Target, an RNA polymerase sigma factor from Actinomycetes (possibly one domain of it): MTVEEFEEFYAQAAGRLTGQLYVMLGDHHEAQDVVQEAFVKGWGRRRQLDSEGRPEAWIRTVAWRLAVSRWRGRRRTADAWERTAPAGHVDGPGPEAVALVEALRHLPPKQRRTMVLHYVCDLTVEQIAAETSLSPSTIKTHLSRGRATLSRHLQDPRIEEAPDA

Starting design, a 77-residue minibinder: MSKRERAKRLLELAKKKLETVEIPPSVRRSLRATIRLYEDILEELYPDDNDDDPGISNFIKKIENVVSFLEKAEAQQ

This is the structural model for those sequences.
Amino acid sequence: MTVEEFEEFYAQAAGRLTGQLYVMLGDHHEAQDVVQEAFVKGWGRRRQLDSEGRPEAWIRTVAWRLAVSRWRGRRRTADAWERTAPAGHVDGPGPEAVALVEALRHLPPKQRRTMVLHYVCDLTVEQIAAETSLSPSTIKTHLSRGRATLSRHLQDPRIEEAPDA
Amino acid sequence: MSKRERAKRLLELAKKKLETVEIPPSVRRSLRATIRLYEDILEELYPDDNDDDPGISNFIKKIENVVSFLEKAEAQQ
């Protein structure tokens, strides 16, 4: 990938990737940081990125690995989920689009990643298996469990209508 | 008509409206993901016409909210 091709790739994909990582991680600041660092790493190997046919998948994978590494450095056993103001609250999606992001926060991180890759990134089970190095069987299980969990949260009026917290 | 069939019809309507409505690309992507998720939930978790399941009534309300949003967006174009 030439300098000009990489700059166009960054301009075209950085915002989308940040949004995808935000949904995966639940923290907009962390999503920006890991995506930016992943693009810095991609710059250093830009001549190799397009030879593998999926530079966006490569950036997303590196960003995810950076986030996992940061979690291990902060806590040895638990993912510290900090409450932050919702990023992009003002971009004008309907209430159901916001509800999807909030419902996804109830999933374990690996299941949430798989759900985002499938529904938000529009990847097939086989493409997710290739990107994550998990078996198709594991991906199907993550999707099935994720749908069951999301269904419970979408159907419970108490979870959906607790605005005074 | 059963609640399952009503949910299916509402999701088909939402998909059709999403194709033509003028909305920001990020909103379109989010709603497309939501509709696809709702289709899979309907097929996997409500495979039969069990109208006594209280969960399907709440689920239909969520689908109706998506359709309502899209109808309002259409009215503004």
């Amino acid at each position: 990938m030439t300098v000009e091709e990489f700059e166009e790739f960054y301009a075209q994909a950085a915002g989308r990737l940040t949004g995808q990582l935000y949904v995966m991680l639940g923290d907009h600041h962390e999503a920006q940081d890991v995506v930016q660092e992943a693009f810095v790493k991609g710059w250093g190997r830009r001549r190799q990125l397009d030879s593998e046919g999926r530079p966006e998948a490569w950036i997303r994978t590196v960003a995810w690995r950076l986030a996992v590494s940061r979690w291990r450095g902060r806590r040895r056993t638990a993912d510290a989920w900090e409450r932050t103001a919702p990023a992009g609250h003002v971009d004008g999606p309907g209430p159901e689009a916001v509800a999807l992001v909030e419902a996804l926060r109830h999933l374990p991180p690996k299941q949430r990643r798989t759900m985002v890759l499938h529904y938000v990134c529009d990847l097939t089970v086989e493409q997710i298996a290739a990107e994550t190095s998990l078996s198709p069987s594991t991906i199907k299980t993550h999707l099935s469990r994720g749908r069951a969990t999301l269904s419970r949260h979408l159907q419970d009026p108490r979870i959906e209508e607790a605005p005074d917290a | 008509m059963s609640k399952r069939e009503r949910a299916k019809r509402l999701l088909e309507l939402a998909k059709k409206k999403l194709e033509t409505v003028e909305i920001p690309p990020s909103v379109r992507r989010s709603l497309r993901a939501t509709i696809r998720l709702y289709e899979d939930i309907l097929e996997e978790l409500y495979p039969d016409d069990n109208d006594d399941d209280p969960g399907i009534s709440n689920f239909i309300k969520k689908i109706e909210n998506v359709v309502s949003f899209l109808e309002k967006a259409e009215a503004q174009q």

The site is mostly helical. Target Tyr119, Val120, Leu150 and Leu154 offer a hydrophobic surface, bordered by charged target residues Glu96, Asp122 and Arg147. The binder meets it with its second and third helices and the loop between them. All structures and outcomes here are computed, and none has been confirmed by experiment. Each step swaps binder residues in the running best, initially the starting design, and is judged against it.

## Step 1

Problem: What follows from Leu45Ala in helix 2 and Lys61Arg in helix 3?

Solution: The pair is predicted to stabilize the complex and is carried forward. Leu45 only grazes target Arg147, Ala148 and Ser151, and alanine grazes just Ser151. Neither residue at position 61 makes a lasting contact, and binder Asn65 loses its hydrogen bond to target Glu96. These contacts do not explain the gain.

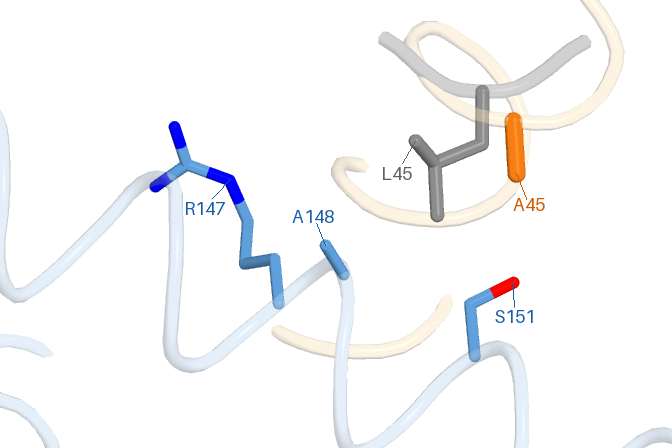
Leu45Ala, with the old side chain gray, the new one orange, and target Arg147, Ala148 and Ser151 blue. Only one of the repeated predictions is pictured each time, with dashes for its possible hydrogen bonds; only those that persist from model to model count as bonds in the text.

## Step 2

Problem: How do Lys62Trp and Asn65His, both in helix 3, fare?

Solution: They are predicted to destabilize the complex and are dropped. Tryptophan keeps the packing on target Leu154, bonds to its backbone and reaches target Ala99, but forfeits lysine's salt bridge with target Glu160. That loss may outweigh the added packing. Position 65 brushes target Glu96 either way.

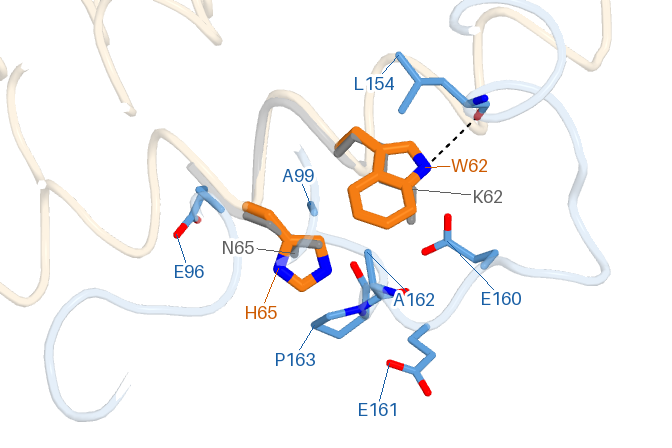
Lys62Trp and Asn65His with target Glu96, Ala99, Leu154 and Glu160.

## Step 3

Problem: What happens with Asp40Trp in helix 2 and Val66Arg in helix 3?

Solution: Strong destabilization is predicted, so the running best stands. Asp40 hydrogen-bonds to target Tyr119 and rests against Arg147, while Val66 lies on target Glu96. The variant cannot be placed reliably. A bulky ring may not fit aspartate's polar niche, though either swap could be responsible.

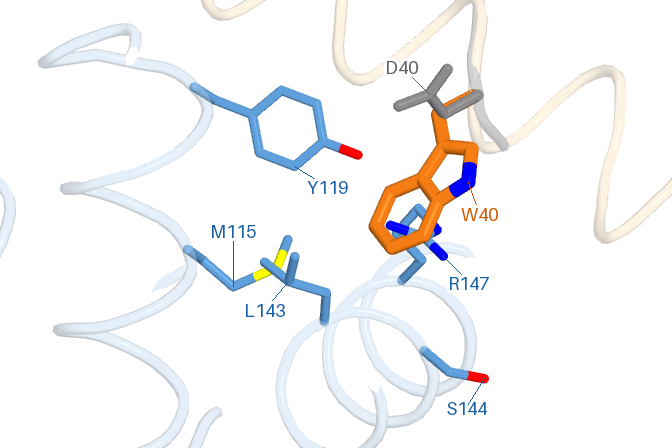
Asp40Trp laid onto the earlier pose, with target Tyr119, Ser144 and Arg147.

## Step 4

Problem: What comes of Leu37Ile and Ala45Lys in helix 2, plus Phe69Tyr in helix 3?

Solution: Together they are predicted to stabilize the complex, and all are kept. Ile37 retains leucine's contacts with target Tyr119 and Leu150 and adds Met115, suggesting that its branching suits this hydrophobic patch. Lys45 now leans on target Ser151, and binder Arg29 on target Val120. Position 69 stays against target Pro95 and Glu96. No single swap can take the credit.

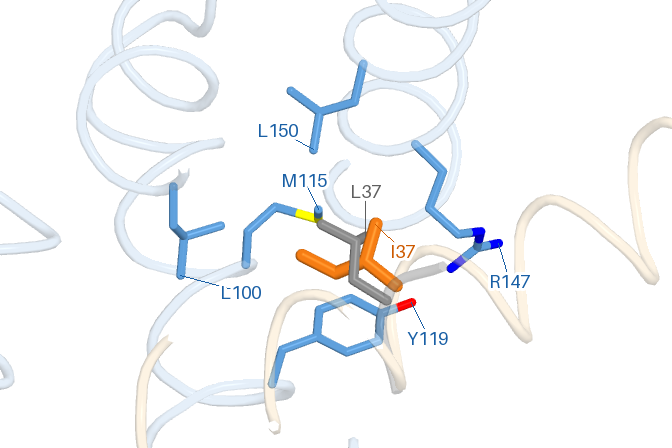
Leu37Ile among target Met115, Tyr119 and Leu150.

## Step 5

Problem: How does the complex respond to Ile37Asn in helix 2 and Asn65Leu in helix 3?

Solution: The swaps are predicted to destabilize it greatly and are discarded. No dependable binding arrangement emerges. Asn65 has no steady contact to lose, so the likelier cause is a polar amide replacing isoleucine against target Met115, Tyr119 and Leu150.

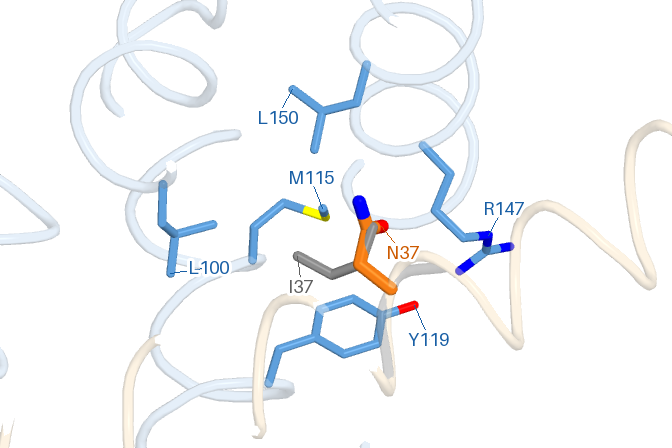
Ile37Asn laid onto the earlier pose, with target Met115, Tyr119 and Leu150.

## Step 6

Problem: What if helix 2 takes Ala33Ser and Ile37Leu?

Solution: This is predicted to destabilize the complex sharply, and neither swap stays. Ala33 sits against target Tyr119 and Val120; serine keeps the Val120 contact but trades packing on Tyr119 for a backbone hydrogen bond. Leu37 loses target Met115, and binder Arg29 leaves target Val120. Since earlier designs tolerate Leu37, burying a hydroxyl at position 33 may add to the cost.

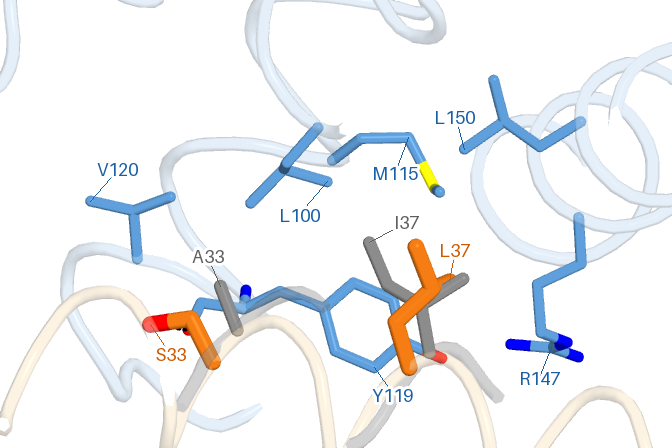
Ile37Leu and Ala33Ser with target Met115, Tyr119, Val120 and Leu150.

## Step 7

Problem: What do Ala33Ile and Ile37Phe do at the same positions?

Solution: A large destabilization is predicted, leaving the running best unchanged. Ile33 keeps alanine's partners, and Phe37 adds target Leu100, Arg147 and Leu154 to isoleucine's. However, binder Tyr38 and Phe59 lose target Leu154, and binder Arg29 loses target Val120. The added bulk probably wedges neighbouring side chains off the surface.

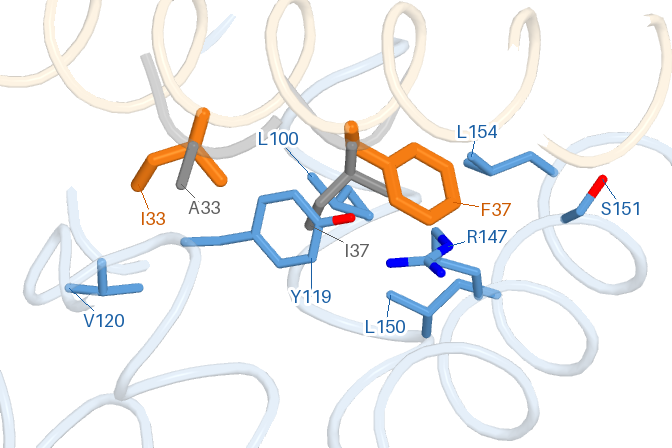
Ile37Phe and Ala33Ile with target Leu100, Tyr119, Val120 and Leu154.

## Step 8

Problem: What is the effect of Arg36Lys in helix 2 and Tyr46Phe in the following loop?

Solution: Predicted stability is about the same, and the swaps are not adopted. Lysine preserves the salt bridge with target Asp122 and the packing on Tyr119, but lacks arginine's hydrogen bonds to the target backbone at His118 and Tyr119. Phe46 packs against target Gln155 where tyrosine makes a hydrogen bond. Those bonds appear replaceable.

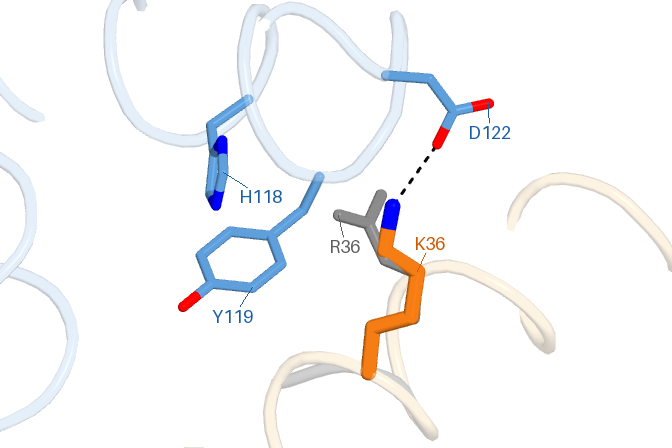
Arg36Lys beside target His118, Tyr119 and Asp122.

## Step 9

Problem: Where does Arg36Asn in helix 2 lead, combined with Asn58Thr and Val66Ser in helix 3?

Solution: The trio is predicted to destabilize the complex and is set aside. Asn36 still touches target Tyr119 but loses the backbone bonds and the salt bridge to target Asp122. Thr58 stays on target Gln155 without asparagine's backbone bond, and Ser66 gains only a glancing contact with target Glu96. Comparison with step 8 points to the lost charge, without isolating it.

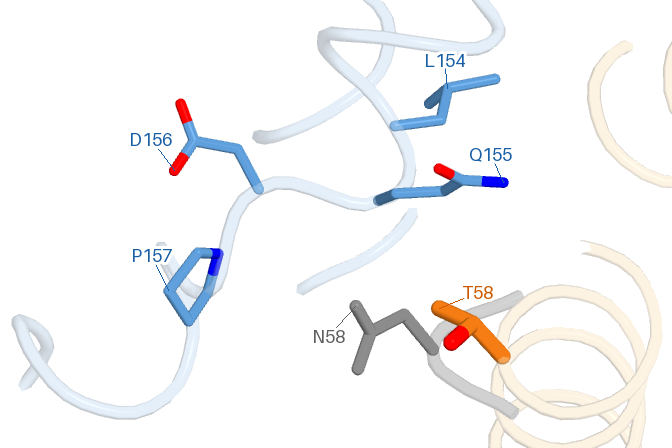
Asn58Thr with target Leu154, Gln155, Asp156 and Pro157.

## Step 10

Problem: How do Val27Thr and Ser30Gln, early in helix 2, affect the complex?

Solution: They are predicted to stabilize it and join the running best. Ser30 meets only target Ala97, whereas the longer glutamine also reaches target Val23 and Leu100. Position 27 shifts its light touch from target Ala97 to Pro93 and Gly94. Binder Lys62 gains packing on target Gln155, while binder Lys45 and Phe59 lose theirs on target Ser151 and Leu154. Glutamine's reach is a plausible contributor, but the gain belongs to the pair.

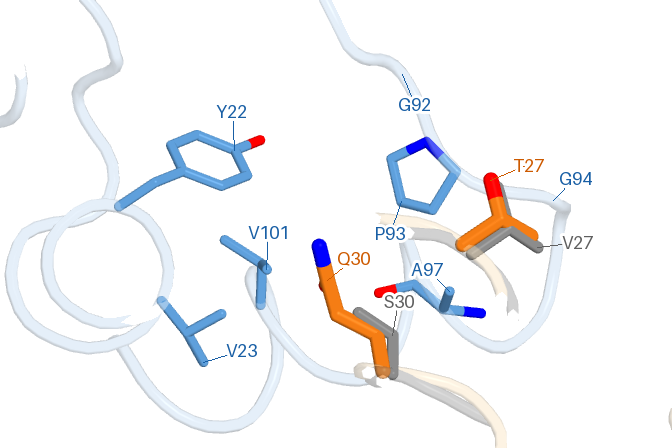
Ser30Gln and Val27Thr with target Val23, Pro93, Gly94 and Ala97.

## Step 11

Problem: What results from Leu31Ile and Glu44Lys in helix 2?

Solution: The prediction is a destabilized complex, so both are dropped. Glu44 forms a salt bridge with target Arg147, and lysine instead puts a like charge beside it, probably causing repulsion. Position 31 moves from skimming target Glu96 to packing on Ala97. Binder Phe59 regains target Leu154, while binder Lys62 loses target Gln155.

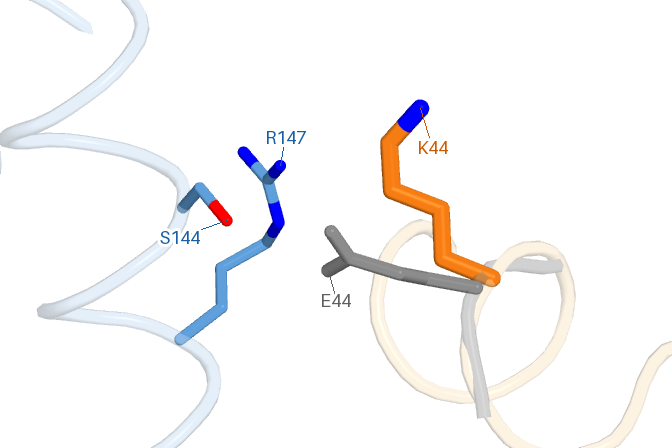
Glu44Lys with target Ser144 and Arg147.

## Step 12

Problem: What if Glu44Lys is paired instead with Phe59Leu in helix 3?

Solution: This too is predicted to destabilize the complex and is not kept. Lys44 again faces target Arg147, Leu59 gains a faint contact with target Leu154, and binder Lys62 leaves target Gln155. The same outcome with a different companion strengthens the case against the charge reversal.

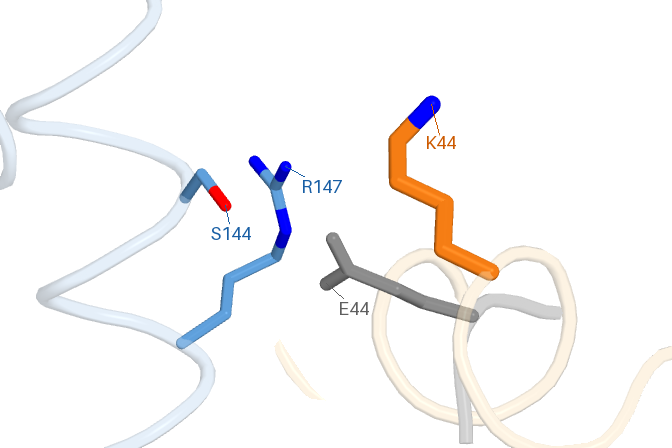
Glu44Lys near target Ser144 and Arg147.

## Step 13

Problem: How do Ile37Ser in helix 2 and Lys62Met in helix 3 turn out?

Solution: They are predicted to destabilize the complex severely, and the running best remains. The variant's placement is uncertain. Small, polar serine is unlikely to replace isoleucine's hydrophobic packing, echoing step 5. Replacing Lys62, which bonds to the backbone of target Leu154 and lies along Leu154 and Gln155, may also matter.

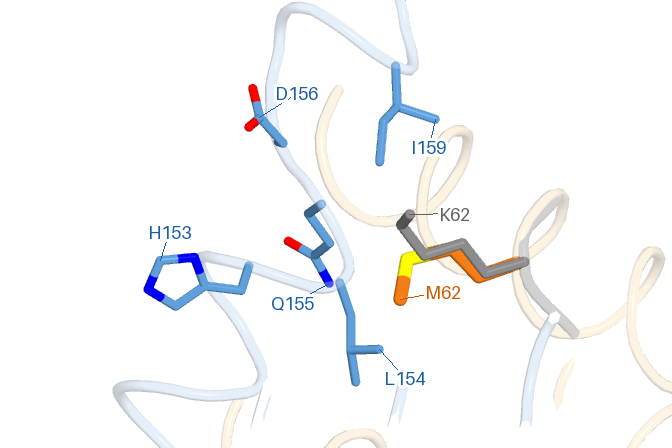
Lys62Met laid onto the earlier pose, with target His153, Leu154 and Gln155.

## Step 14

Problem: What do Pro54Leu in the loop and Val66Ile in helix 3 bring?

Solution: They are predicted to leave stability essentially unchanged and are not carried forward. Position 54 makes no persistent contact either way. Ile66 settles on target Glu96, which valine no longer steadily touches, but this packing seems to add little.

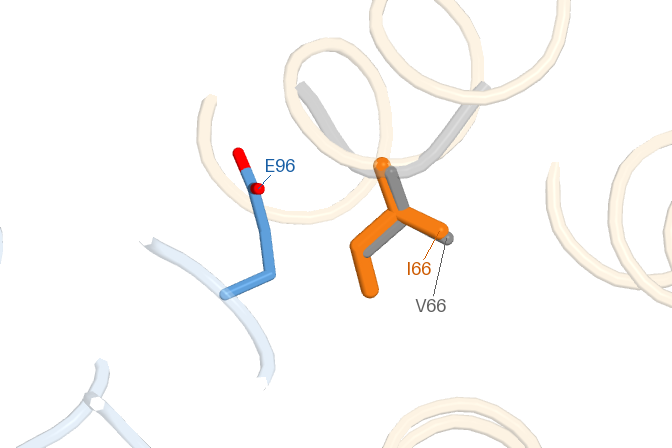
Val66Ile beside target Glu96.

## Step 15

Problem: What happens with Leu31Phe in helix 2 and Gly55Tyr in helix 3?

Solution: The pair is predicted to destabilize the complex and is discarded. Phe31 loses leucine's slight contact with target Glu96. Tyr55 packs on target Gln155, which glycine only grazes, while binder Lys62 loses that contact. Binder Asn58 gains a backbone bond to target Leu154, and binder Phe59 packs there too. These mixed changes give no clear cause.

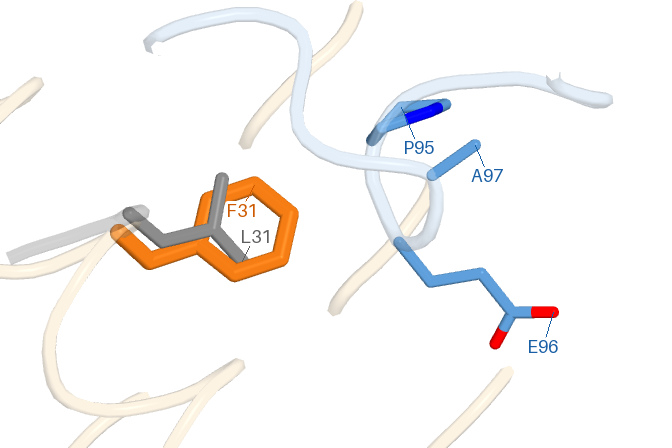
Leu31Phe with target Pro95, Glu96 and Ala97.

## What the target wants

The overall best comes from step 10 and is predicted to form a far more stable complex than the starting design. It carries Val27Thr, Ser30Gln, Leu37Ile, Leu45Lys (by way of alanine), Lys61Arg and Phe69Tyr.

Final design: MSKRERAKRLLELAKKKLETVEIPPSTRRQLRATIRIYEDILEEKYPDDNDDDPGISNFIRKIENVVSYLEKAEAQQ

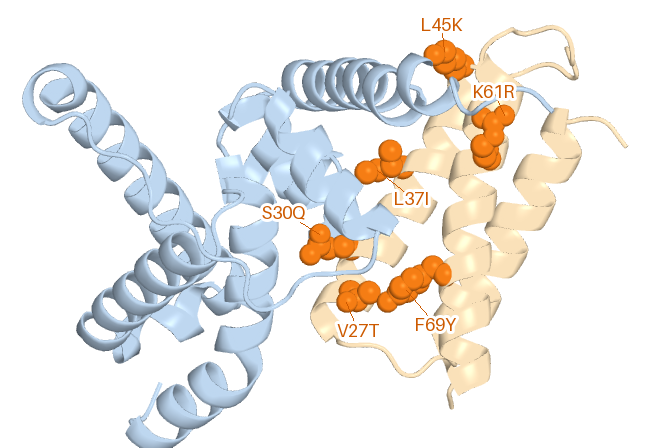
The final complex, with the target pale blue, the binder pale orange and side chains that differ from the start as orange spheres.

The predictions favor an interface carried by binder helix 2. At its centre, they prefer isoleucine at position 37 against target Met115, Tyr119 and Leu150, and a small alanine at 33 against target Tyr119 and Val120. Around these they favor a positive residue at 36 for target Asp122, aspartate at 40 for target Tyr119, and a negative residue at 44 for target Arg147. Glutamine at 30 extends the interface toward target Val23 and Leu100, while lysine at 62 links helix 3 to target Leu154.

Because the swaps come in groups, each preference is an inference. The predictions argue for avoiding polar or bulkier side chains at binder positions 33 and 37, a large ring at 40, loss of the charge at 36, and a positive charge at 44.